User: The target is 1,4-alpha-glucan branching enzyme from Alphaproteobacteria.

Target sequence: MATQHHGKSESHETRDHETIRRWAEERKAVPATVRGTARGDDEAGILRFDFVGDGQKREEALEEISWDEFFEKFDEAKLTFLYQDRTADGHVSRFNKFVRH

Starting nanobody sequence: QLQLVESGGGLVQPGGSLRLSCEASGFTYGVQTTYWYRQAPGKQRELVAFIYDDGTINYADSVKGRFTISRDNAKNTVYLQMNSLRPEDTAIYYCVTDYITDDINELYWGKGTPVTVSS

The two are predicted to dock like this:
Amino acid sequence: MATQHHGKSESHETRDHETIRRWAEERKAVPATVRGTARGDDEAGILRFDFVGDGQKREEALEEISWDEFFEKFDEAKLTFLYQDRTADGHVSRFNKFVRH
Amino acid sequence: QLQLVESGGGLVQPGGSLRLSCEASGFTYGVQTTYWYRQAPGKQRELVAFIYDDGTINYADSVKGRFTISRDNAKNTVYLQMNSLRPEDTAIYYCVTDYITDDINELYWGKGTPVTVSS
Repeated sequence: MATQHHGKSESHETRDHETIRRWAEERKAVPATVRGTARGDDEAGILRFDFVGDGQKREEALEEISWDEFFEKFDEAKLTFLYQDRTADGHVSRFNKFVRH
Repeated sequence: QLQLVESGGGLVQPGGSLRLSCEASGFTYGVQTTYWYRQAPGKQRELVAFIYDDGTINYADSVKGRFTISRDNAKNTVYLQMNSLRPEDTAIYYCVTDYITDDINELYWGKGTPVTVSS
């Protein structure tokens, strides 16, 4: 595992659901989808995390979904989760990206 | 610093065409998805189309076959080609992008460009 240092953050990849959930929960994120991007009534669209906290404004374009719906779409779309644990200056990172494989 | 600038809107007759542009600047981490939304007077905004950074594209049913989204990476610009325009396409069109850095995670909205389709 590569070590991060100032000026450059190291990215990690995973498809492990528990790793993804822990990463999000540690950052007070909820699983979400971008409204209007679903192709059907029973599946999520574009996956995002909504980082919720005290006084934080909700983004109207995001809709919170269950972890079951989130991971069902994640697996169906054959996504990989790209993330960082810390910023280059040592703070908790919110960097995350879903990439296709 | 961060800017999304839409252009290309205007007045056009039914059956006409317009090409909207969304130029991004200051997004040093890049963007994952660019969306076009529109909002007609008195209505909720609605998704029109989106394009992933890998080139995957989707359209709302109401515009399929008439609108085409595309990207020019050299210009950091996403386009919406709108053909066979109808009066119901009248709206303010907004460019929206996912912007994710190591400490920011939000949808960033442009200011919008008005499109009027009228005789």

Model: All structures and outcomes discussed here are model predictions, not experimental measurements.

User: Numbering each chain sequentially, what does D54Y in the binder's CDR2 do?

Model: Predicted binding is weaker than for the starting design, which stays the parent. Binder D54 forms a salt bridge with target R100. Tyrosine removes the negative charge and adds a bulky ring, but the variant cannot be placed reliably on the target, so it is unclear which change matters.

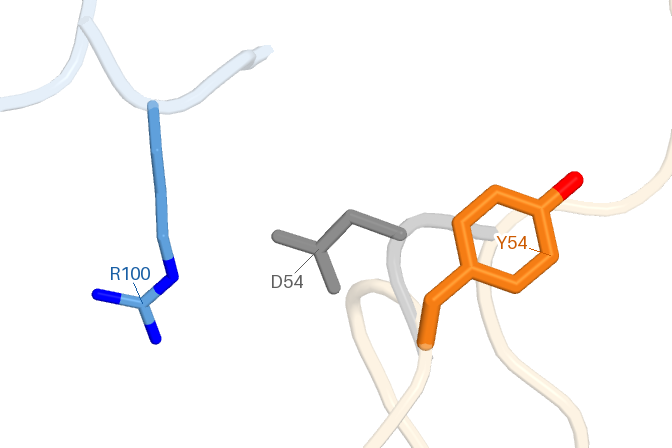
D54Y beside target R100, with the old side chain in gray, the new one in orange and target residues in blue. Here and below, any dashes link polar atoms that lie close in one sampled model; only those that persist from model to model count as bonds in the text.

User: What about N105D, in CDR3?

Model: This edit is computed to be unfavorable. Binder N105 hydrogen-bonds to target R48 and rests against target F51. Aspartate might seem a good partner for arginine, but a charge could be costly beside the nonpolar ring. That is an inference, since the variant has no dependable pose.

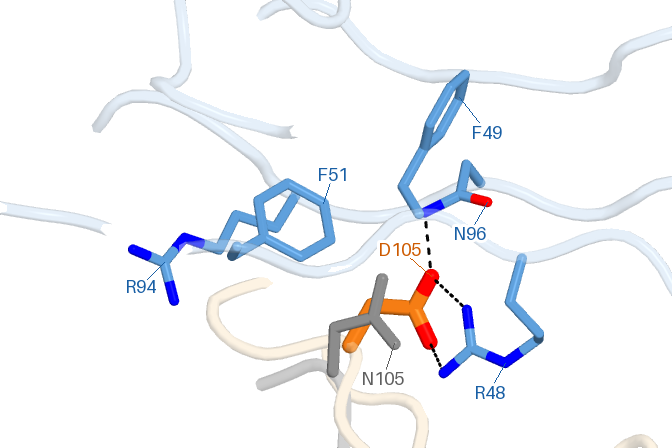
N105D with target R48, F49, F51, R94 and N96.

User: How does I100S, in the same loop, compare?

Model: Computed binding is about the same, so the parent is kept. Binder I100 only grazes target R48, R94, F95 and N96, while serine makes a hydrogen bond to the backbone of target N96. The new bond may simply offset the loss of a little nonpolar surface.

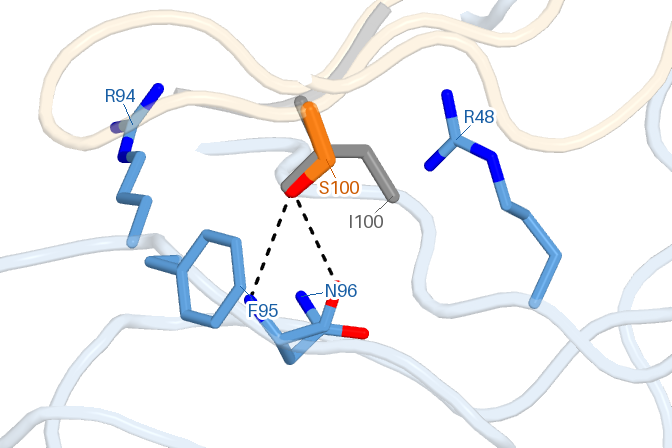
I100S near target R48, R94, F95 and N96.

User: And L107K, further along CDR3?

Model: The variant is expected to be a weaker binder. Binder L107 lies against target E59 and L62. Lysine could in principle pair with the glutamate, but no trustworthy arrangement emerges. The spot probably suits a branched, nonpolar side chain that can settle against the target's leucine.

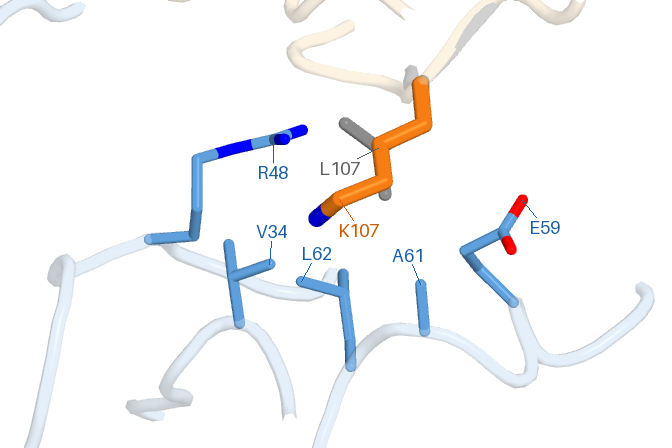
L107K laid onto the parent's pose, with target V34, R48, E59, A61 and L62.

User: What happens with T101G in CDR3?

Model: The predicted effect is neutral, and the edit is not kept. Binder T101 brushes target R94 and F95, and glycine brushes only F95. Nearby, binder I100 gains contact with target K97, while binder N105 trades its contact with target F51 for a hydrogen bond to the backbone of target N96. These shifts appear to balance.

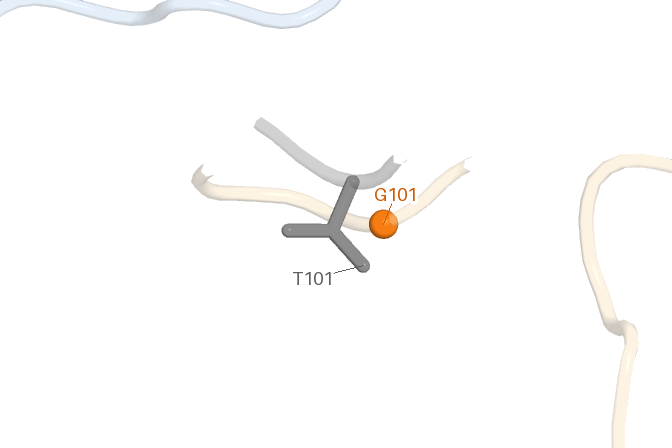
T101G, with no target residue close enough to be drawn.

User: What does histidine do at position 100, as I100H?

Model: Predicted binding is essentially unchanged, and isoleucine stays. Like serine, histidine replaces the glancing contacts with a hydrogen bond to the backbone of target N96. Three quite different side chains fare alike, suggesting that this parent asks little of the position.

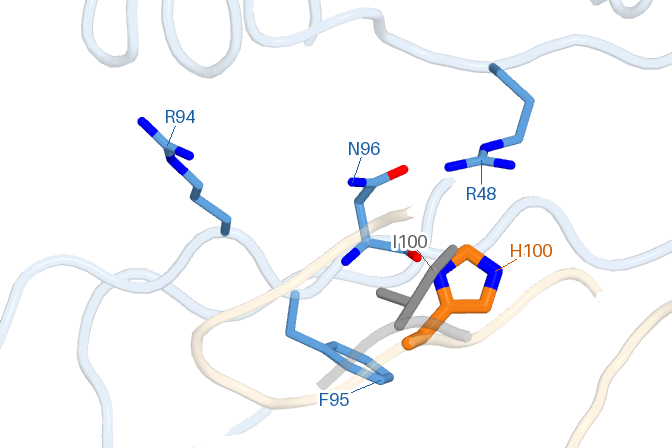
I100H near target R48, R94, F95 and N96.

User: Back in CDR2, how does D54S fare?

Model: Computed binding holds about level, so the parent remains. Serine gives up the salt bridge to target R100 and finds no lasting contact in its place. The bridge therefore seems dispensable here, which points to bulk as the likelier problem with tyrosine.

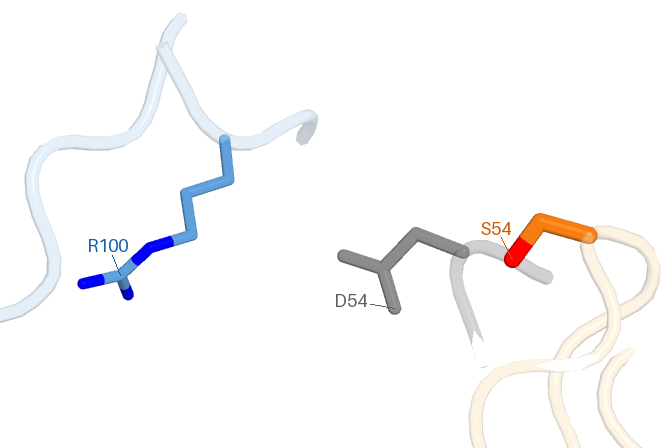
D54S beside target R100.

User: What about D102E in CDR3?

Model: Predicted binding is much stronger, and this variant becomes the parent. Binder D102 sits against target T87 and shares a backbone-to-backbone hydrogen bond with target R94. Glutamate keeps both, adds hydrogen bonds to target S9 and the backbone of target A88, and bonds to target S93 through its own backbone.

Binder N105 also gains packing and a hydrogen bond at target R94, while binder Q32 stops leaning on target K97. Since the charge is unchanged, the likely advantage is reach: one more methylene lets the carboxylate meet additional partners in the target's loops.

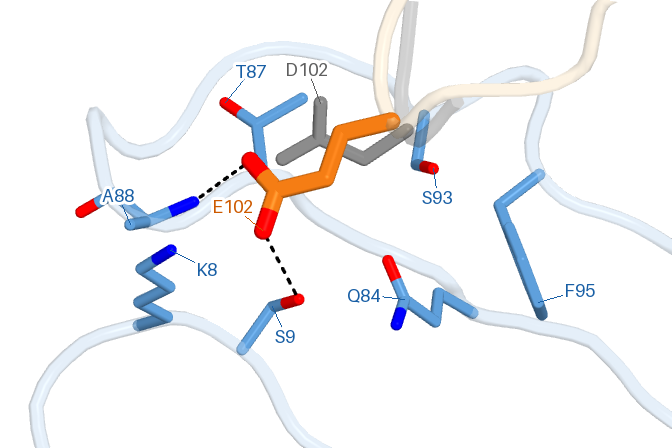
D102E among target K8, S9, Q84, T87, A88, S93 and F95.

User: With E102 in place, what does D98I in CDR3 do?

Model: Computed binding goes down sharply. Binder D98 makes a salt bridge with R48, on a target strand. Isoleucine still touches that arginine but cannot balance its charge, so nonpolar contact appears to be a poor substitute for the ion pair.

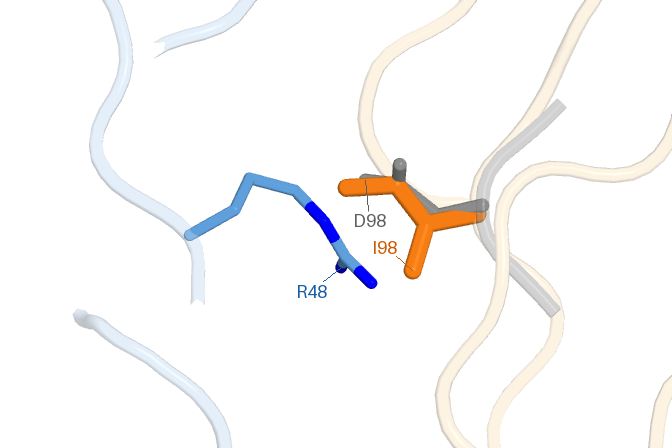
D98I beside target R48.

User: And I100E?

Model: The predicted effect is strongly negative. In this parent, binder I100 nestles against target F95 and K97, whereas the glutamate variant has no reliable docking. Despite the nearby lysine, a carboxylate may be ill suited to an aromatic ring and the lysine's hydrocarbon stem. The tolerated serine and histidine carry no negative charge, though their results come from the earlier parent.

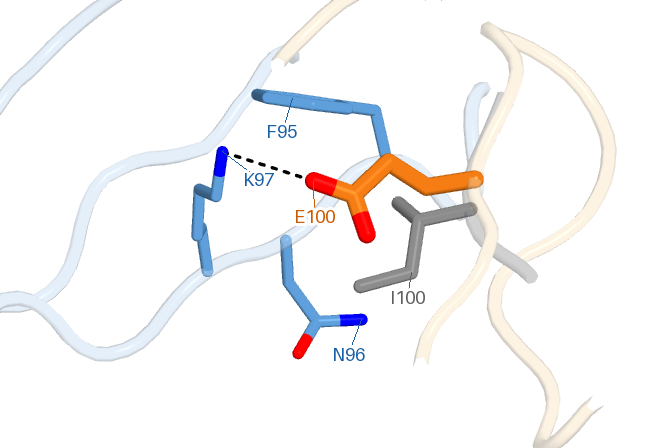
I100E with target F95, N96 and K97.

User: How does T101F compare with the parent?

Model: It is expected to be a much weaker binder. Phenylalanine loses threonine's light touch on target R94 and F95 and holds no contact of its own. Binder Y52 gains contact with target R100, but binder E102 loses its bond to the backbone of target A88, and binder N105 stops packing against target R94. The ring may disturb how CDR3 presents these neighbors.

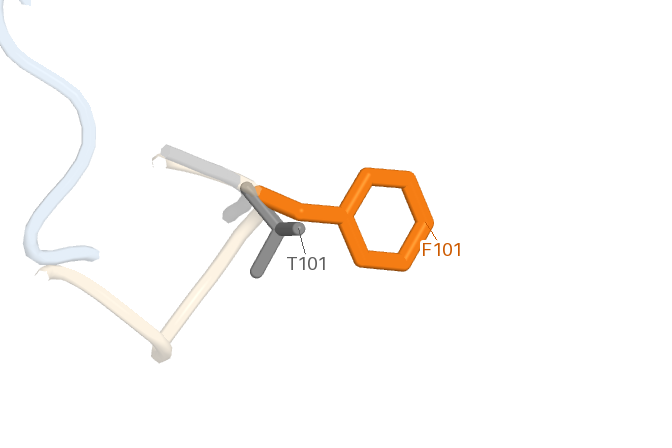
T101F, with no target residue near enough to show.

User: What about F50R in CDR2?

Model: That edit is computed to be highly unfavorable. Binder F50 covers target T37 and I46, and with arginine the binding pose is uncertain. A flexible, charged side chain is plausibly a poor replacement for a flat ring over this largely nonpolar patch.

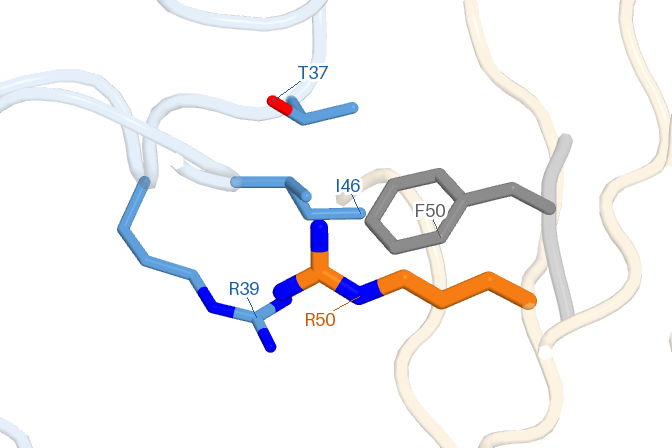
F50R with target T37, R39 and I46.

User: What does T101G do now that the parent carries E102?

Model: This time computed binding goes down. Locally, light contact with target R94 and F95 again shrinks to F95 alone. However, binder E102 loses its packing against target T87 and its hydrogen bonds with target A88 and S93. Glycine's flexibility may loosen an arrangement that the glutamate depends on, which would explain why the same edit is neutral alongside D102.

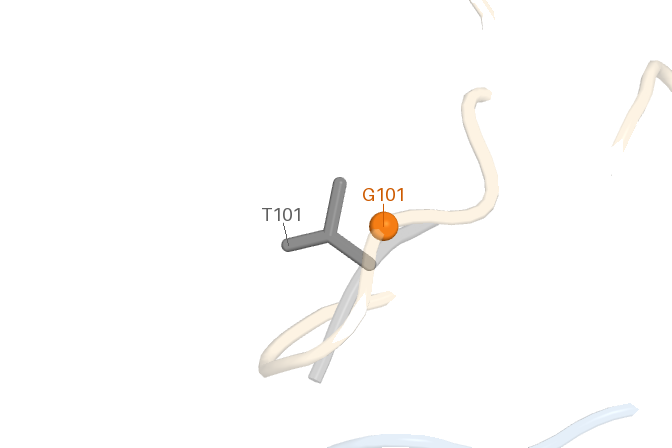
T101G, with no target residue within drawing range.

User: And E102F?

Model: Predicted binding is far weaker. Binder E102 engages target S9, T87, A88, S93 and R94, while the phenylalanine variant cannot be positioned with confidence. Its ring cannot make the carboxylate's hydrogen bonds. Taken with aspartate, this suggests that the site wants both length and polarity.

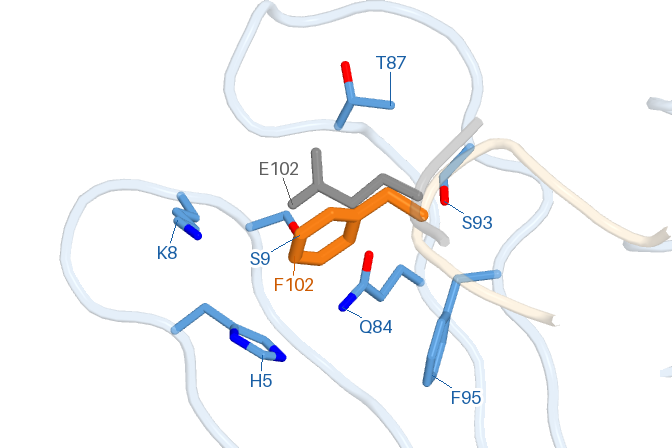
E102F laid onto the parent's pose, with target H5, K8, S9, Q84, T87, S93 and F95.

User: What happens with Y52L in CDR2?

Model: Computed binding goes up, and Y52L joins D102E in the parent. Binder Y52 rests on target I46, whereas leucine only skims target I46 and R100. In CDR3, binder E102 gains a backbone-to-backbone hydrogen bond with target F95, and binder N105 exchanges its contacts with target R94 for a bond to the backbone of target N96.

Leucine's own contacts do not explain the gain. Perhaps the smaller side chain lets the binder seat its CDR3 more favorably.

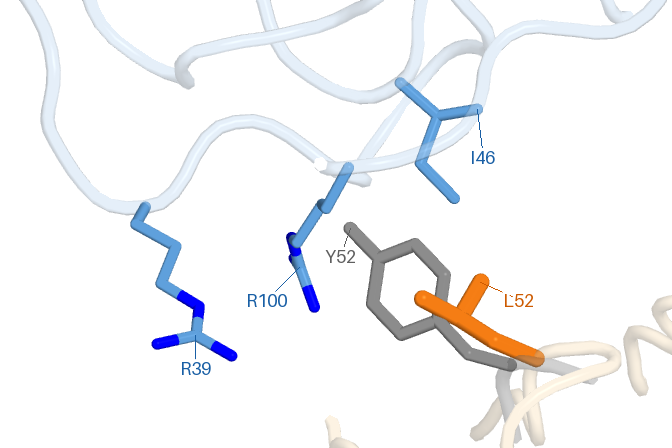
Y52L with target R39, I46 and R100.

User: On that parent, how does D54R fare?

Model: The predicted effect is negative. The salt bridge with target R100 disappears, and the new arginine finds no stable partner. Because serine loses the same bridge without evident cost in the starting design, the likelier causes are arginine's size or its positive charge near another arginine.

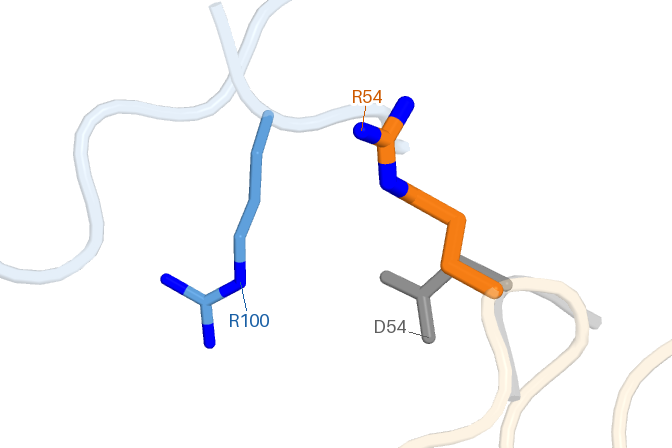
D54R beside target R100.

User: What about T33D in CDR1?

Model: Predicted binding stays about the same, and the edit is not carried forward. Binder T33 hardly reaches target R48, while aspartate forms a salt bridge with it, and binder Y35 gains contact with target I46. Binder D98 already pairs with that arginine, so a second acid may add too little to repay the cost of shedding water.

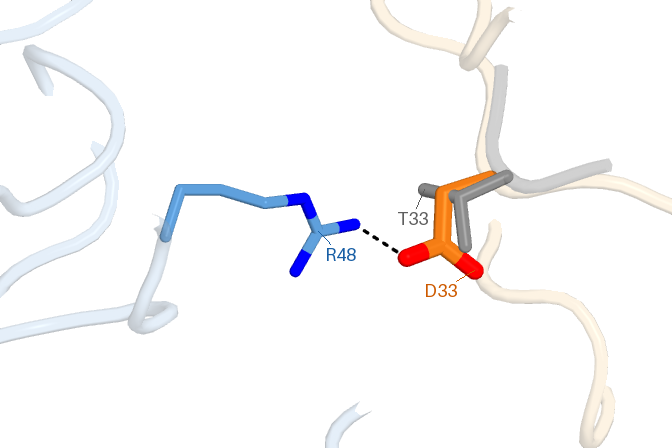
T33D beside target R48.

User: What does D98Y do in CDR3?

Model: The variant is expected to be a far weaker binder. Tyrosine lies against target R48 in place of the salt bridge. Binder D54 also loses its bridge to target R100, binder E102 loses its backbone bond with target F95, and the hydrogen bond from binder N105 moves from target N96 to R94. As with isoleucine, a larger, uncharged side chain seems unable to replace the acid.

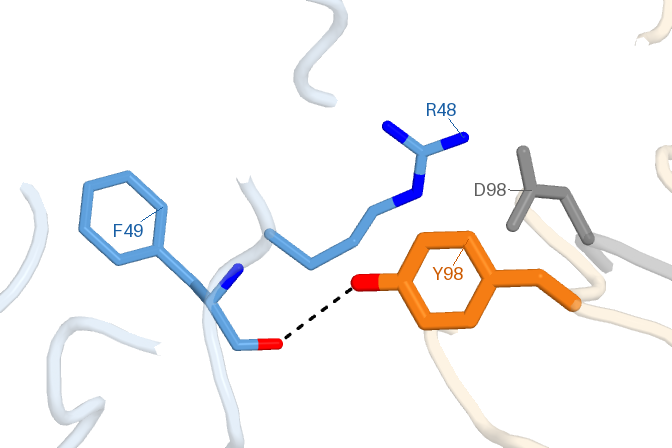
D98Y with target R48 and F49.

User: And D54Y on the current parent?

Model: It is computed to be strongly unfavorable. Tyrosine leans on target R100 instead of pairing with its charge. Binder Y35 gains contact with target I46, but binder E102 loses its backbone bond with target F95. Bulk at position 54 may shift the binder enough to affect CDR3.

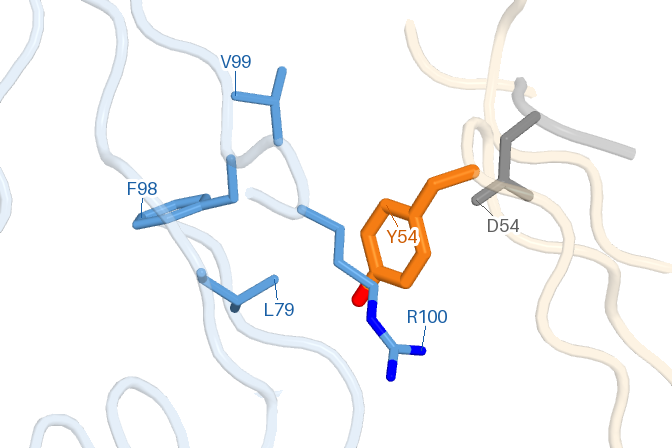
D54Y with target L79, F98, V99 and R100.

User: Which design comes out best overall?

Model: The one carrying Y52L and D102E. It is expected to be a much stronger binder than the starting design, though its modelled interface is only moderately confident.

Its sequence is: QLQLVESGGGLVQPGGSLRLSCEASGFTYGVQTTYWYRQAPGKQRELVAFILDDGTINYADSVKGRFTISRDNAKNTVYLQMNSLRPEDTAIYYCVTDYITEDINELYWGKGTPVTVSS

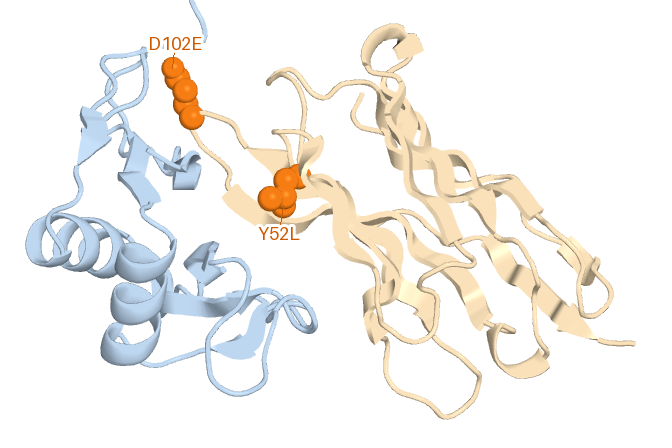
The whole final complex, with the target in pale blue, the binder in pale orange and the side chains changed by Y52L and D102E as orange spheres.

User: What does this target want from a binder?

Model: The predictions favor a CDR3 with two well-placed acids. Glutamate at 102 reaches target T87 and A88 while its backbone bonds along target S93 to F95, and aspartate at 98 pairs with target R48. Threonine at 101 appears to support that arrangement, and neutral asparagine is preferred to aspartate at 105.

They also favor nonpolar side chains at binder F50, over target T37 and I46, and at binder L107, against target L62. Binder I100 lies on target F95 and K97, leucine does better than tyrosine at 52, and position 54 suits a small residue such as aspartate or serine. Binder Y35, Y37, R45, L47, D53 and W109 complete the modelled interface, but no variant tests them.

The predictions disfavor bulk at 54 and 101, glycine at 101 alongside E102, hydrophobic or aromatic replacements at 98 and 102, positive charge at 50 and 107, and negative charge at 100 and 105. An extra hydrogen bond or salt bridge, as at 100 or 33, does not by itself mean stronger predicted binding.